The target is a DNA-binding transcriptional regulator, XRE-family HTH domain, from Halarsenatibacter silvermanii.

Target sequence: MYYYYQKNRLDNLIKHRVERGLTQQDMADYLGMGRSTYQRKEYGENQFLLNESIILMLFFGEPFMDLFGDLFESFARMEVDKNS

Starting nanobody, numbered sequentially along the chain: QVQLVESGGGLVQAGGSLRLSCAVSGRLPPYNPYGWFRQAPGKEREFVATIFGSGGFTLYADSVKGRFTISRDTAKNMVFLQMNSLKIEDTALYYCAVQPVPRAFWLTEEEQYDYWGQGTQVTVSS

Folding the sequences together gives this model.
């Protein structure tokens, strides 16, 4: 069984960040990480930790799905592959 | 370089209201964590309220929940504390504080704030 790690760029998160005039460096600072680390997570190359996701929800004042809903397709794809 | 100047303190009767202001000088992103803390005579400085993020997330000490409201005006670079239903035990020196390099962790802990104002006195009489 292969775990398919599909890059799901977090377009909703990017939209919320850009709408507020925030840079990736600004977000990295809030999360206590490097800008390149934040960029990889925002672009779906790595995943945010749970606490990082909670901080983003609190920072933006948005529900999880409004920021991270793009990830749902990747999870659903894994369940289909596991069952086939 | 960041300077914080509190104002709006004074003498007020129990049950009354005051609104504290914190004027922030220097260039900071408007969404940095800001906090209000207070110190009564002979006591440790204690957390009162914090505001953080573009969504305006707030936390309050249990002793002030429902009576105090933290807010901000990002255009004017100001933070406020509206204090209603004041009690004698609210008598304290009130400080405004900020994290100039944001660390959105443990915002109730005074050690997480790097810059502080000199404080404004609030005295509640019976």
């Amino acid at each position: 069984m292969y775990y398919y790690y599909q890059k799901n760029r977090l377009d909703n998160l990017i939209k919320h960040r850009v709408e507020r005039g925030l840079t990736q460096q600004d977000m990295a600072d809030y999360l206590g990480m490097g800008r390149s680390t934040y960029q990889r997570k925002e672009y779906g190359e790595n995943q945010f930790l749970l606490n990082e996701s909670i901080i983003l929800m609190l920072f933006f004042g948005e529900p999880f799905m409004d920021l991270f809903g793009d990830l749902f397709e990747s999870f659903a794809r894994m369940e289909v592959d596991k069952n086939s | 370089q960041v300077q914080l100047v509190e104002s709006g303190g004074g003498l007020v009767q129990a049950g009354g209201s005051l609104r504290l202001s914190c004027a922030v000088s220097g260039r900071l992103p408007p969404y940095n964590p800001y906090g209000w803390f207070r110190q009564a005579p002979g006591k440790e400085r204690e957390f009162v309220a914090t505001i953080f993020g573009s969504g305006g997330f707030t936390l309050y000490a249990d002793s002030v929940k429902g009576r105090f409201t933290i807010s901000r005006d990002t255009a004017k670079n100001m933070v406020f504390l509206q204090m209603n239903s004041l009690k004698i035990e609210d008598t304290a020196l009130y400080y405004c504080a900020v994290q100039p390099v944001p660390r959105a962790f443990w915002l109730t802990e005074e050690e997480q704030y790097d810059y502080w104002g000199q404080g404004t006195q609030v005295t509640v009489s019976s």

Every structure and binding outcome here comes from computation rather than experiment.

## Variant 1

Problem: Does predicted binding survive Y31Q in CDR1 and F52I in CDR2 intact?

Solution: No, it weakens. Two aromatic rings give way to an amide and a branched hydrocarbon. Neither design has a reliable placement on the target, so contacts cannot explain the drop. The starting design remains the parent sequence, the best so far and the base for further replacements.

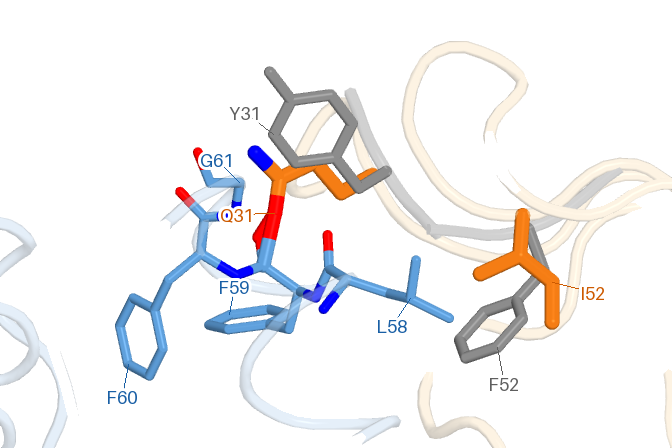
Y31Q and F52I near target L58, F59 and F60, with the old binder laid onto the new pose, old side chains gray, new ones orange and target residues blue. These views use one predicted model apiece and draw its polar contacts as dashes; the discussion ignores those that don't recur across predictions.

## Variant 2

Problem: Could you tell me whether Y31R, F57L and R103Q, one in each CDR, improve affinity?

Solution: No, predicted affinity drops. The binder gains a positive charge in CDR1 and loses one in CDR3, along with two rings. Its position stays uncertain, leaving the cause unknown, and the replacements are discarded.

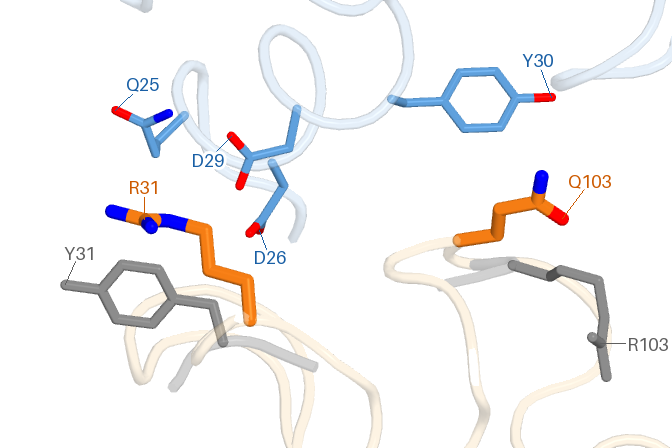
Y31R and R103Q near target Q25, D26, D29 and Y30, with the old binder laid onto the new pose.

## Variant 3

Problem: G53P and G55H in CDR2: good idea or bad idea?

Solution: Bad idea; modelled binding drops. Glycine allows backbone angles that other residues resist, so losing both may constrain the loop, though there is no dependable pose to check. The parent sequence stays.

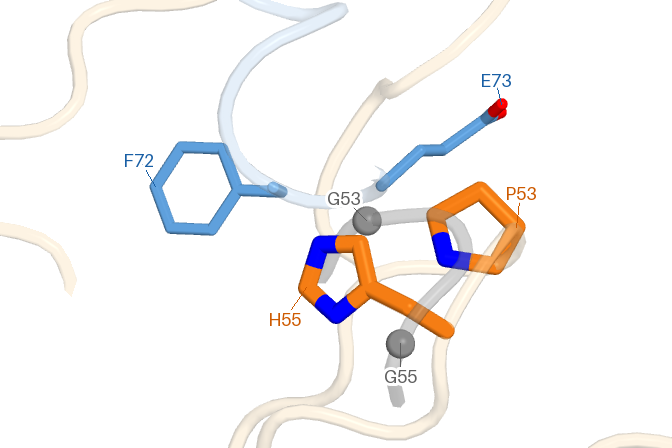
G55H and G53P near target F72 and E73, with the old binder laid onto the new pose.

## Variant 4

Problem: Does binding hold up under F52H and S54T in CDR2?

Solution: No, it is predicted to weaken. Binder position 52 gets a smaller, polar ring and position 54 an extra methyl group. With no trustworthy contacts, neither can be singled out, and neither is kept.

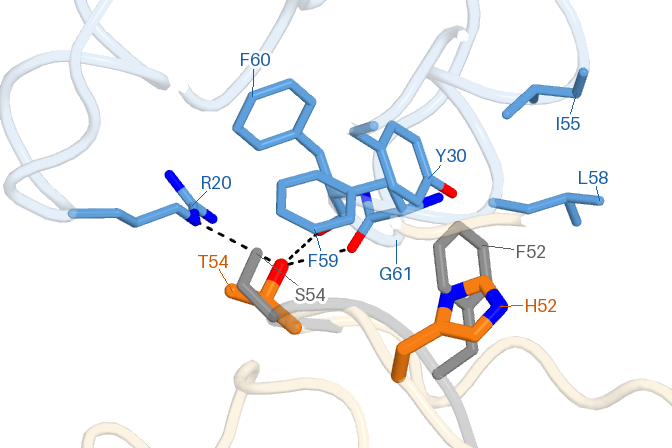
S54T and F52H near target R20, I55, L58 and F59.

## Variant 5

Problem: Would P102L and A104G in CDR3 improve affinity?

Solution: No, computed affinity is about steady. Both replacements should loosen the backbone, but the binder still finds no definite placement. The parent sequence is retained.

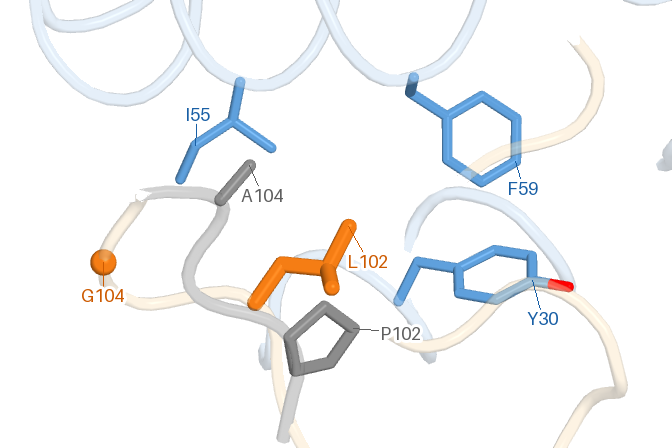
P102L and A104G near target Y30, I55 and F59, with the old binder laid onto the new pose.

## Variant 6

Problem: Are G53M in CDR2 and A104L and F105V in CDR3 a good idea?

Solution: A bad one; predicted binding drops. Two small residues grow into larger hydrophobic ones while a large ring shrinks to valine. The pose remains unresolved and offers no explanation. All three are dropped.

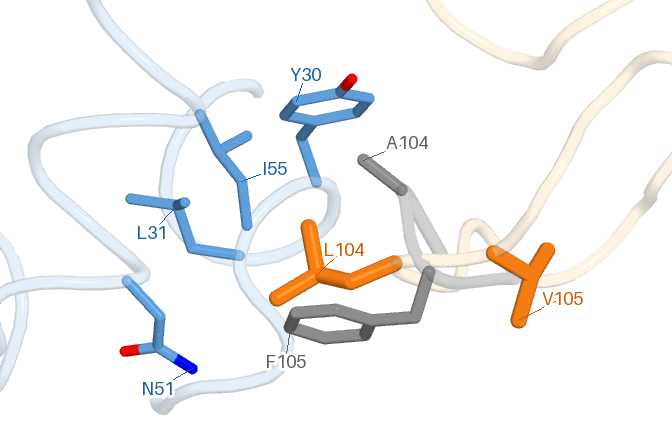
A104L and F105V near target Y30, L31, N51 and I55.

## Variant 7

Problem: Does predicted binding survive S54I in CDR2 with P102V and F105L in CDR3?

Solution: Yes, and it improves. A credible pose now appears. Binder I54 rests against target R20, F59 and F60 and forms a backbone-to-backbone hydrogen bond with F59. Binder V102 makes the same kind of bond with target Y30 and touches I55, while binder L105 lies against target I54 and I55.

Isoleucine plausibly suits the target's phenylalanines better than polar serine, and valine supplies a backbone NH that proline lacks. The three replacements arrive together, so none takes individual credit. This variant becomes the parent sequence.

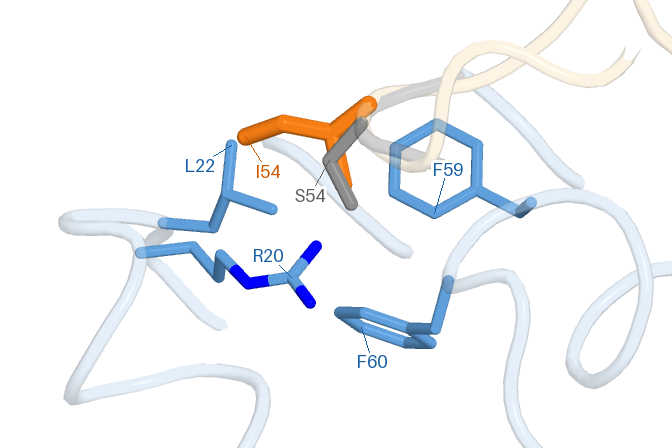
S54I near target R20, L22, F59 and F60.

## Variant 8

Problem: Can you tell me whether F52P and G55S in CDR2 improve affinity?

Solution: No, predicted affinity drops sharply. In the parent sequence, F52 covers target I55, L58 and F59, and G55 hydrogen-bonds to target F59, backbone to backbone. The variant has no reliable pose. Proline removes the ring's broad surface and serine restricts the backbone, and either could be responsible. Both are discarded.

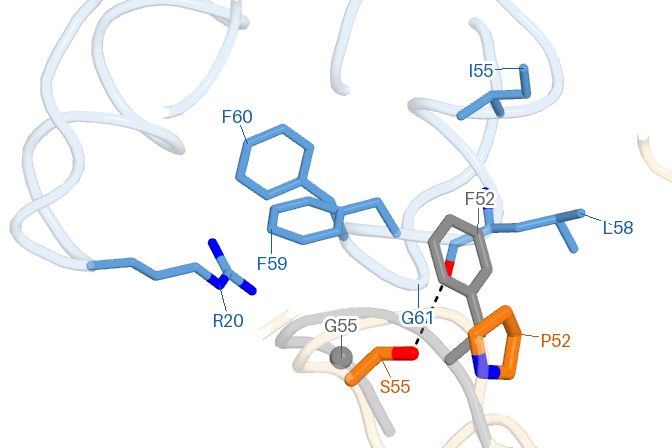
G55S and F52P near target I55, L58, F59 and F60.

## Variant 9

Problem: A104S in CDR3: good or bad for binding?

Solution: Good; modelled affinity rises. Neither alanine nor serine touches the target consistently, but neighbouring binder L105 gains contact with target L58. The added hydroxyl may act indirectly through the shape of the loop, though the contacts do not show how. S104 joins the parent sequence.

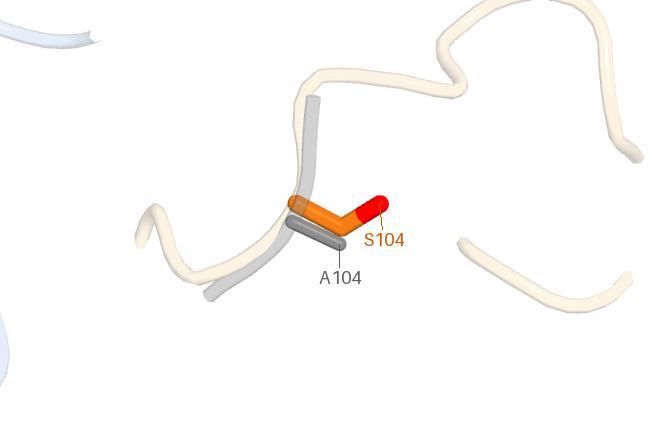
A104S, with no target residue close enough to be drawn.

## Variant 10

Problem: Does binding come through F52V and F57Y in CDR2 and R103S in CDR3 intact?

Solution: No, it weakens in the prediction. Binder F52 sits against target L58 and F59, whereas the smaller valine only grazes Y30 and L58. Binder Y57 keeps phenylalanine's contact with target L58. Binder R103 merely brushes target G32, N51 and I55, while S103 gains a backbone hydrogen bond to N51.

Elsewhere, binder P29 loses its packing on target Y30, binder Y31 its hydrogen bond to that residue, and binder I54 its contact with target L22. These losses and the missing ring probably outweigh the new bond. The parent sequence stands.

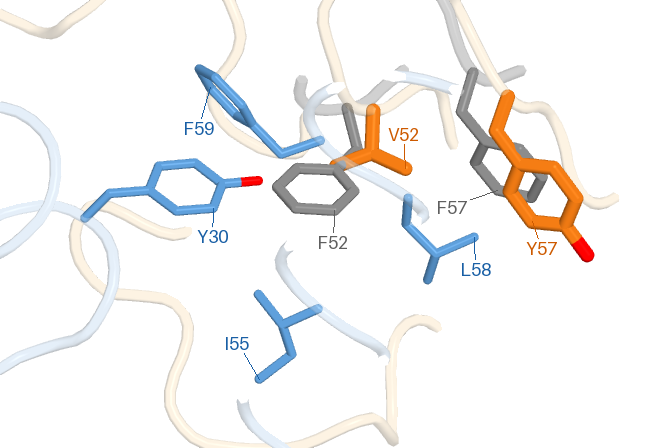
F52V and F57Y near target Y30, I55, L58 and F59.

## Variant 11

Problem: Do Y31F in CDR1 and F52V and F57I in CDR2 improve affinity?

Solution: No, computed affinity falls steeply, and the pose becomes unreliable. In the parent sequence, Y31 lies against target Y30 and F59, with a backbone hydrogen bond to Y30, and both binder phenylalanines touch target L58. Removing two rings may leave too little cover for that hydrophobic patch, although the lost tyrosine hydroxyl could also matter. Nothing is kept.

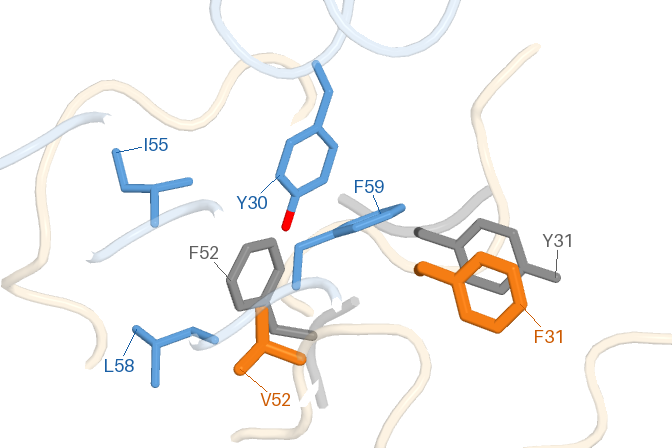
Y31F and F52V near target Y30, I55, L58 and F59.

## Variant 12

Problem: F52L alone in CDR2: good idea or bad?

Solution: Bad idea; predicted binding drops heavily. Binder F52 packs against target L58 and F59, but with leucine no clear pose remains. This single replacement suggests that hydrophobicity is not enough, and that the ring's size and flat shape matter. F52 stays.

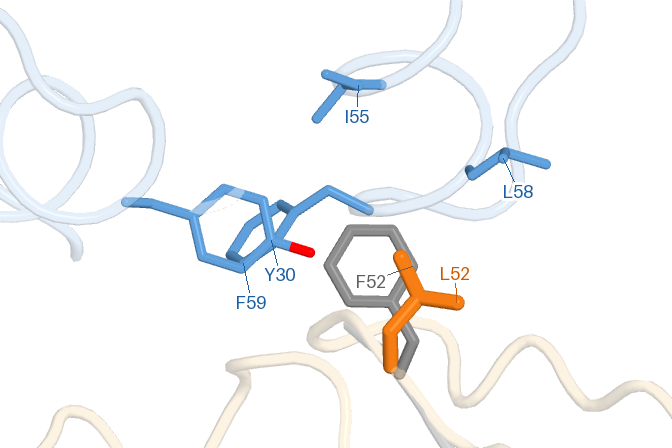
F52L near target Y30, I55, L58 and F59.

## Variant 13

Problem: Does binding withstand Y31F and N32L in CDR1 with I54P in CDR2?

Solution: No, it is predicted to weaken greatly, and the binder's placement becomes uncertain. In the parent sequence, Y31 and N32 both touch target Y30, while binder I54 meets target R20, L22, F59 and F60 and bonds to the F59 backbone. Proline offers less reach and no backbone NH, which could undo that anchor, but CDR1 also loses two polar groups. All three replacements are discarded.

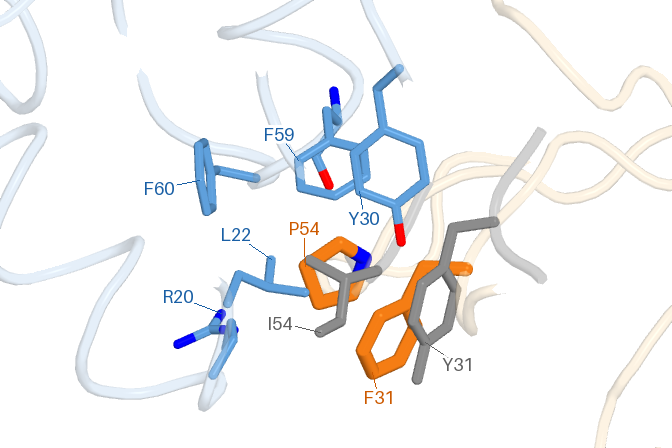
I54P and Y31F near target R20, Y30, F59 and F60.

## Variant 14

Problem: Could you say whether F52Y in CDR2 improves affinity?

Solution: No, modelled affinity drops sharply. Tyrosine keeps the ring that meets target L58 and F59 and adds only a hydroxyl, yet no convincing pose survives. The site may lack room or a hydrogen-bonding partner for that group. Together with the leucine result, this points to a close, nonpolar fit, and F52 is retained.

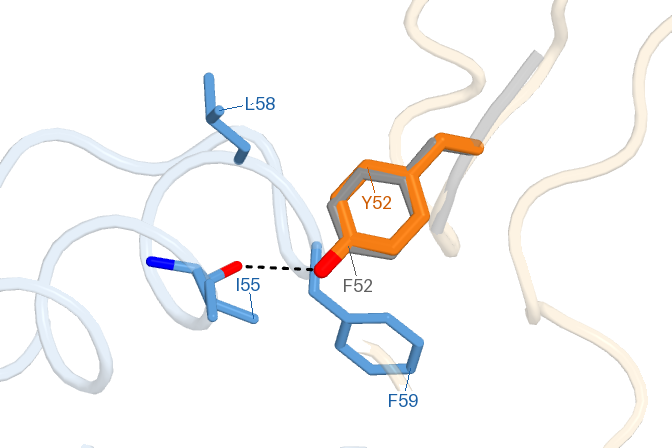
F52Y near target I55, L58 and F59.

## Variant 15

Problem: R103T and L107F in CDR3: a good move or a bad one?

Solution: A good one; predicted affinity rises. Where binder R103 only skims target G32, N51 and I55, T103 makes a backbone hydrogen bond to N51. Serine gains this bond too, so a short side chain may let the loop settle closer. Binder L107 has no consistent contact, but the larger F107 reaches target L58, a suitably nonpolar partner.

Binder F52 also regains target I55, while binder I54 loses target L22 and binder L105 loses target L58. Neither replacement is tested alone, and both enter the parent sequence.

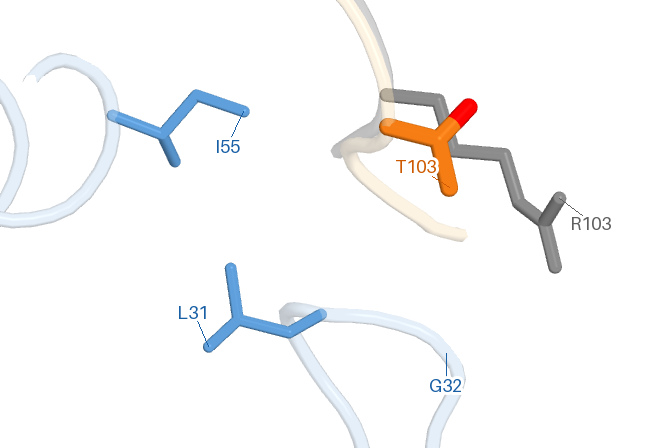
R103T near target L31, G32 and I55.

## Variant 16

Problem: Does binding survive Y31G in CDR1 and G55S in CDR2 intact?

Solution: No, computed binding weakens greatly. Binder Y31 packs against target Y30 and F59 and has a backbone hydrogen bond to Y30, but glycine hardly reaches either. Binder S55 lacks glycine's backbone bond to target F59 and only brushes F59, F60 and G61.

Binder F52 also loses target I55 and F59, and binder P29 loses target Y30. New contacts from binder F57 to target G61 and binder V102 to target Y30 apparently cannot compensate. The parent sequence stays.

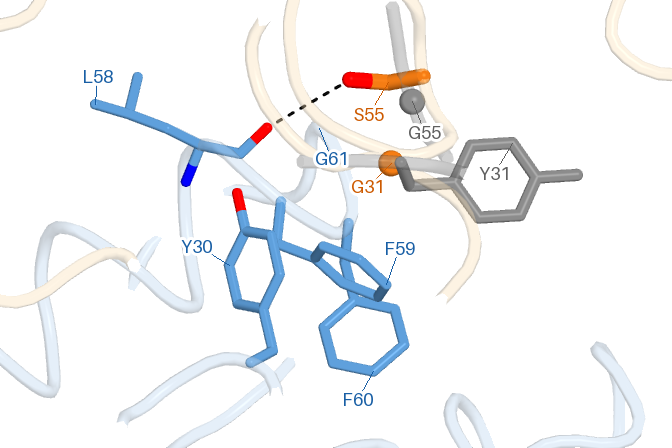
G55S and Y31G near target Y30, L58, F59 and F60.

## What the target wants

The best design is variant 15, carrying S54I, P102V, R103T, A104S, F105L and L107F. It is predicted to bind far better than the start, with moderate confidence in its interface.

Final sequence: QVQLVESGGGLVQAGGSLRLSCAVSGRLPPYNPYGWFRQAPGKEREFVATIFGIGGFTLYADSVKGRFTISRDTAKNMVFLQMNSLKIEDTALYYCAVQPVVTSLWFTEEEQYDYWGQGTQVTVSS

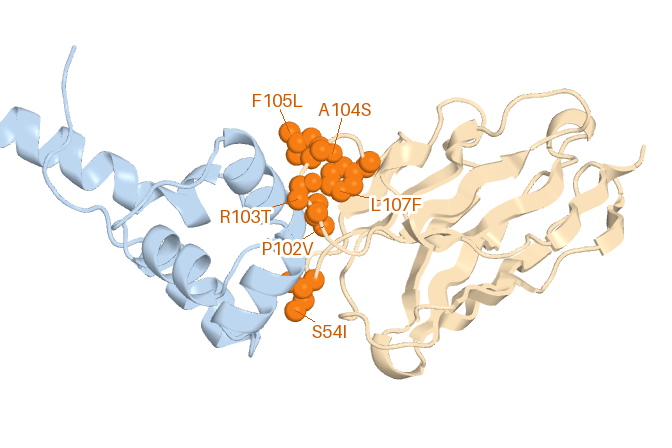
The whole final complex, with the target pale blue, the binder pale orange and side chains that differ from the start as orange spheres.

The predictions favor nonpolar cover for the target's helical patch of I54, I55, L58, F59 and F60. Binder F52 has the clearest requirement, since both leucine and tyrosine alone sharply weaken predicted binding. Around it, the favored design places aliphatic side chains at binder positions 54, 102 and 105 and aromatic rings at 57 and 107. Binder P29, Y31 and N32 gather around target Y30, and binder V101 touches target G32.

Backbone hydrogen bonds link binder Y31 and V102 to target Y30, binder I54 and G55 to target F59, and binder T103 to target N51. The predictions favor short polar residues at binder positions 103 and 104, the latter without direct contact. They argue against replacing binder F52 and, less conclusively because those variants combine several replacements, against replacing binder Y31 or G55 or putting proline at position 54.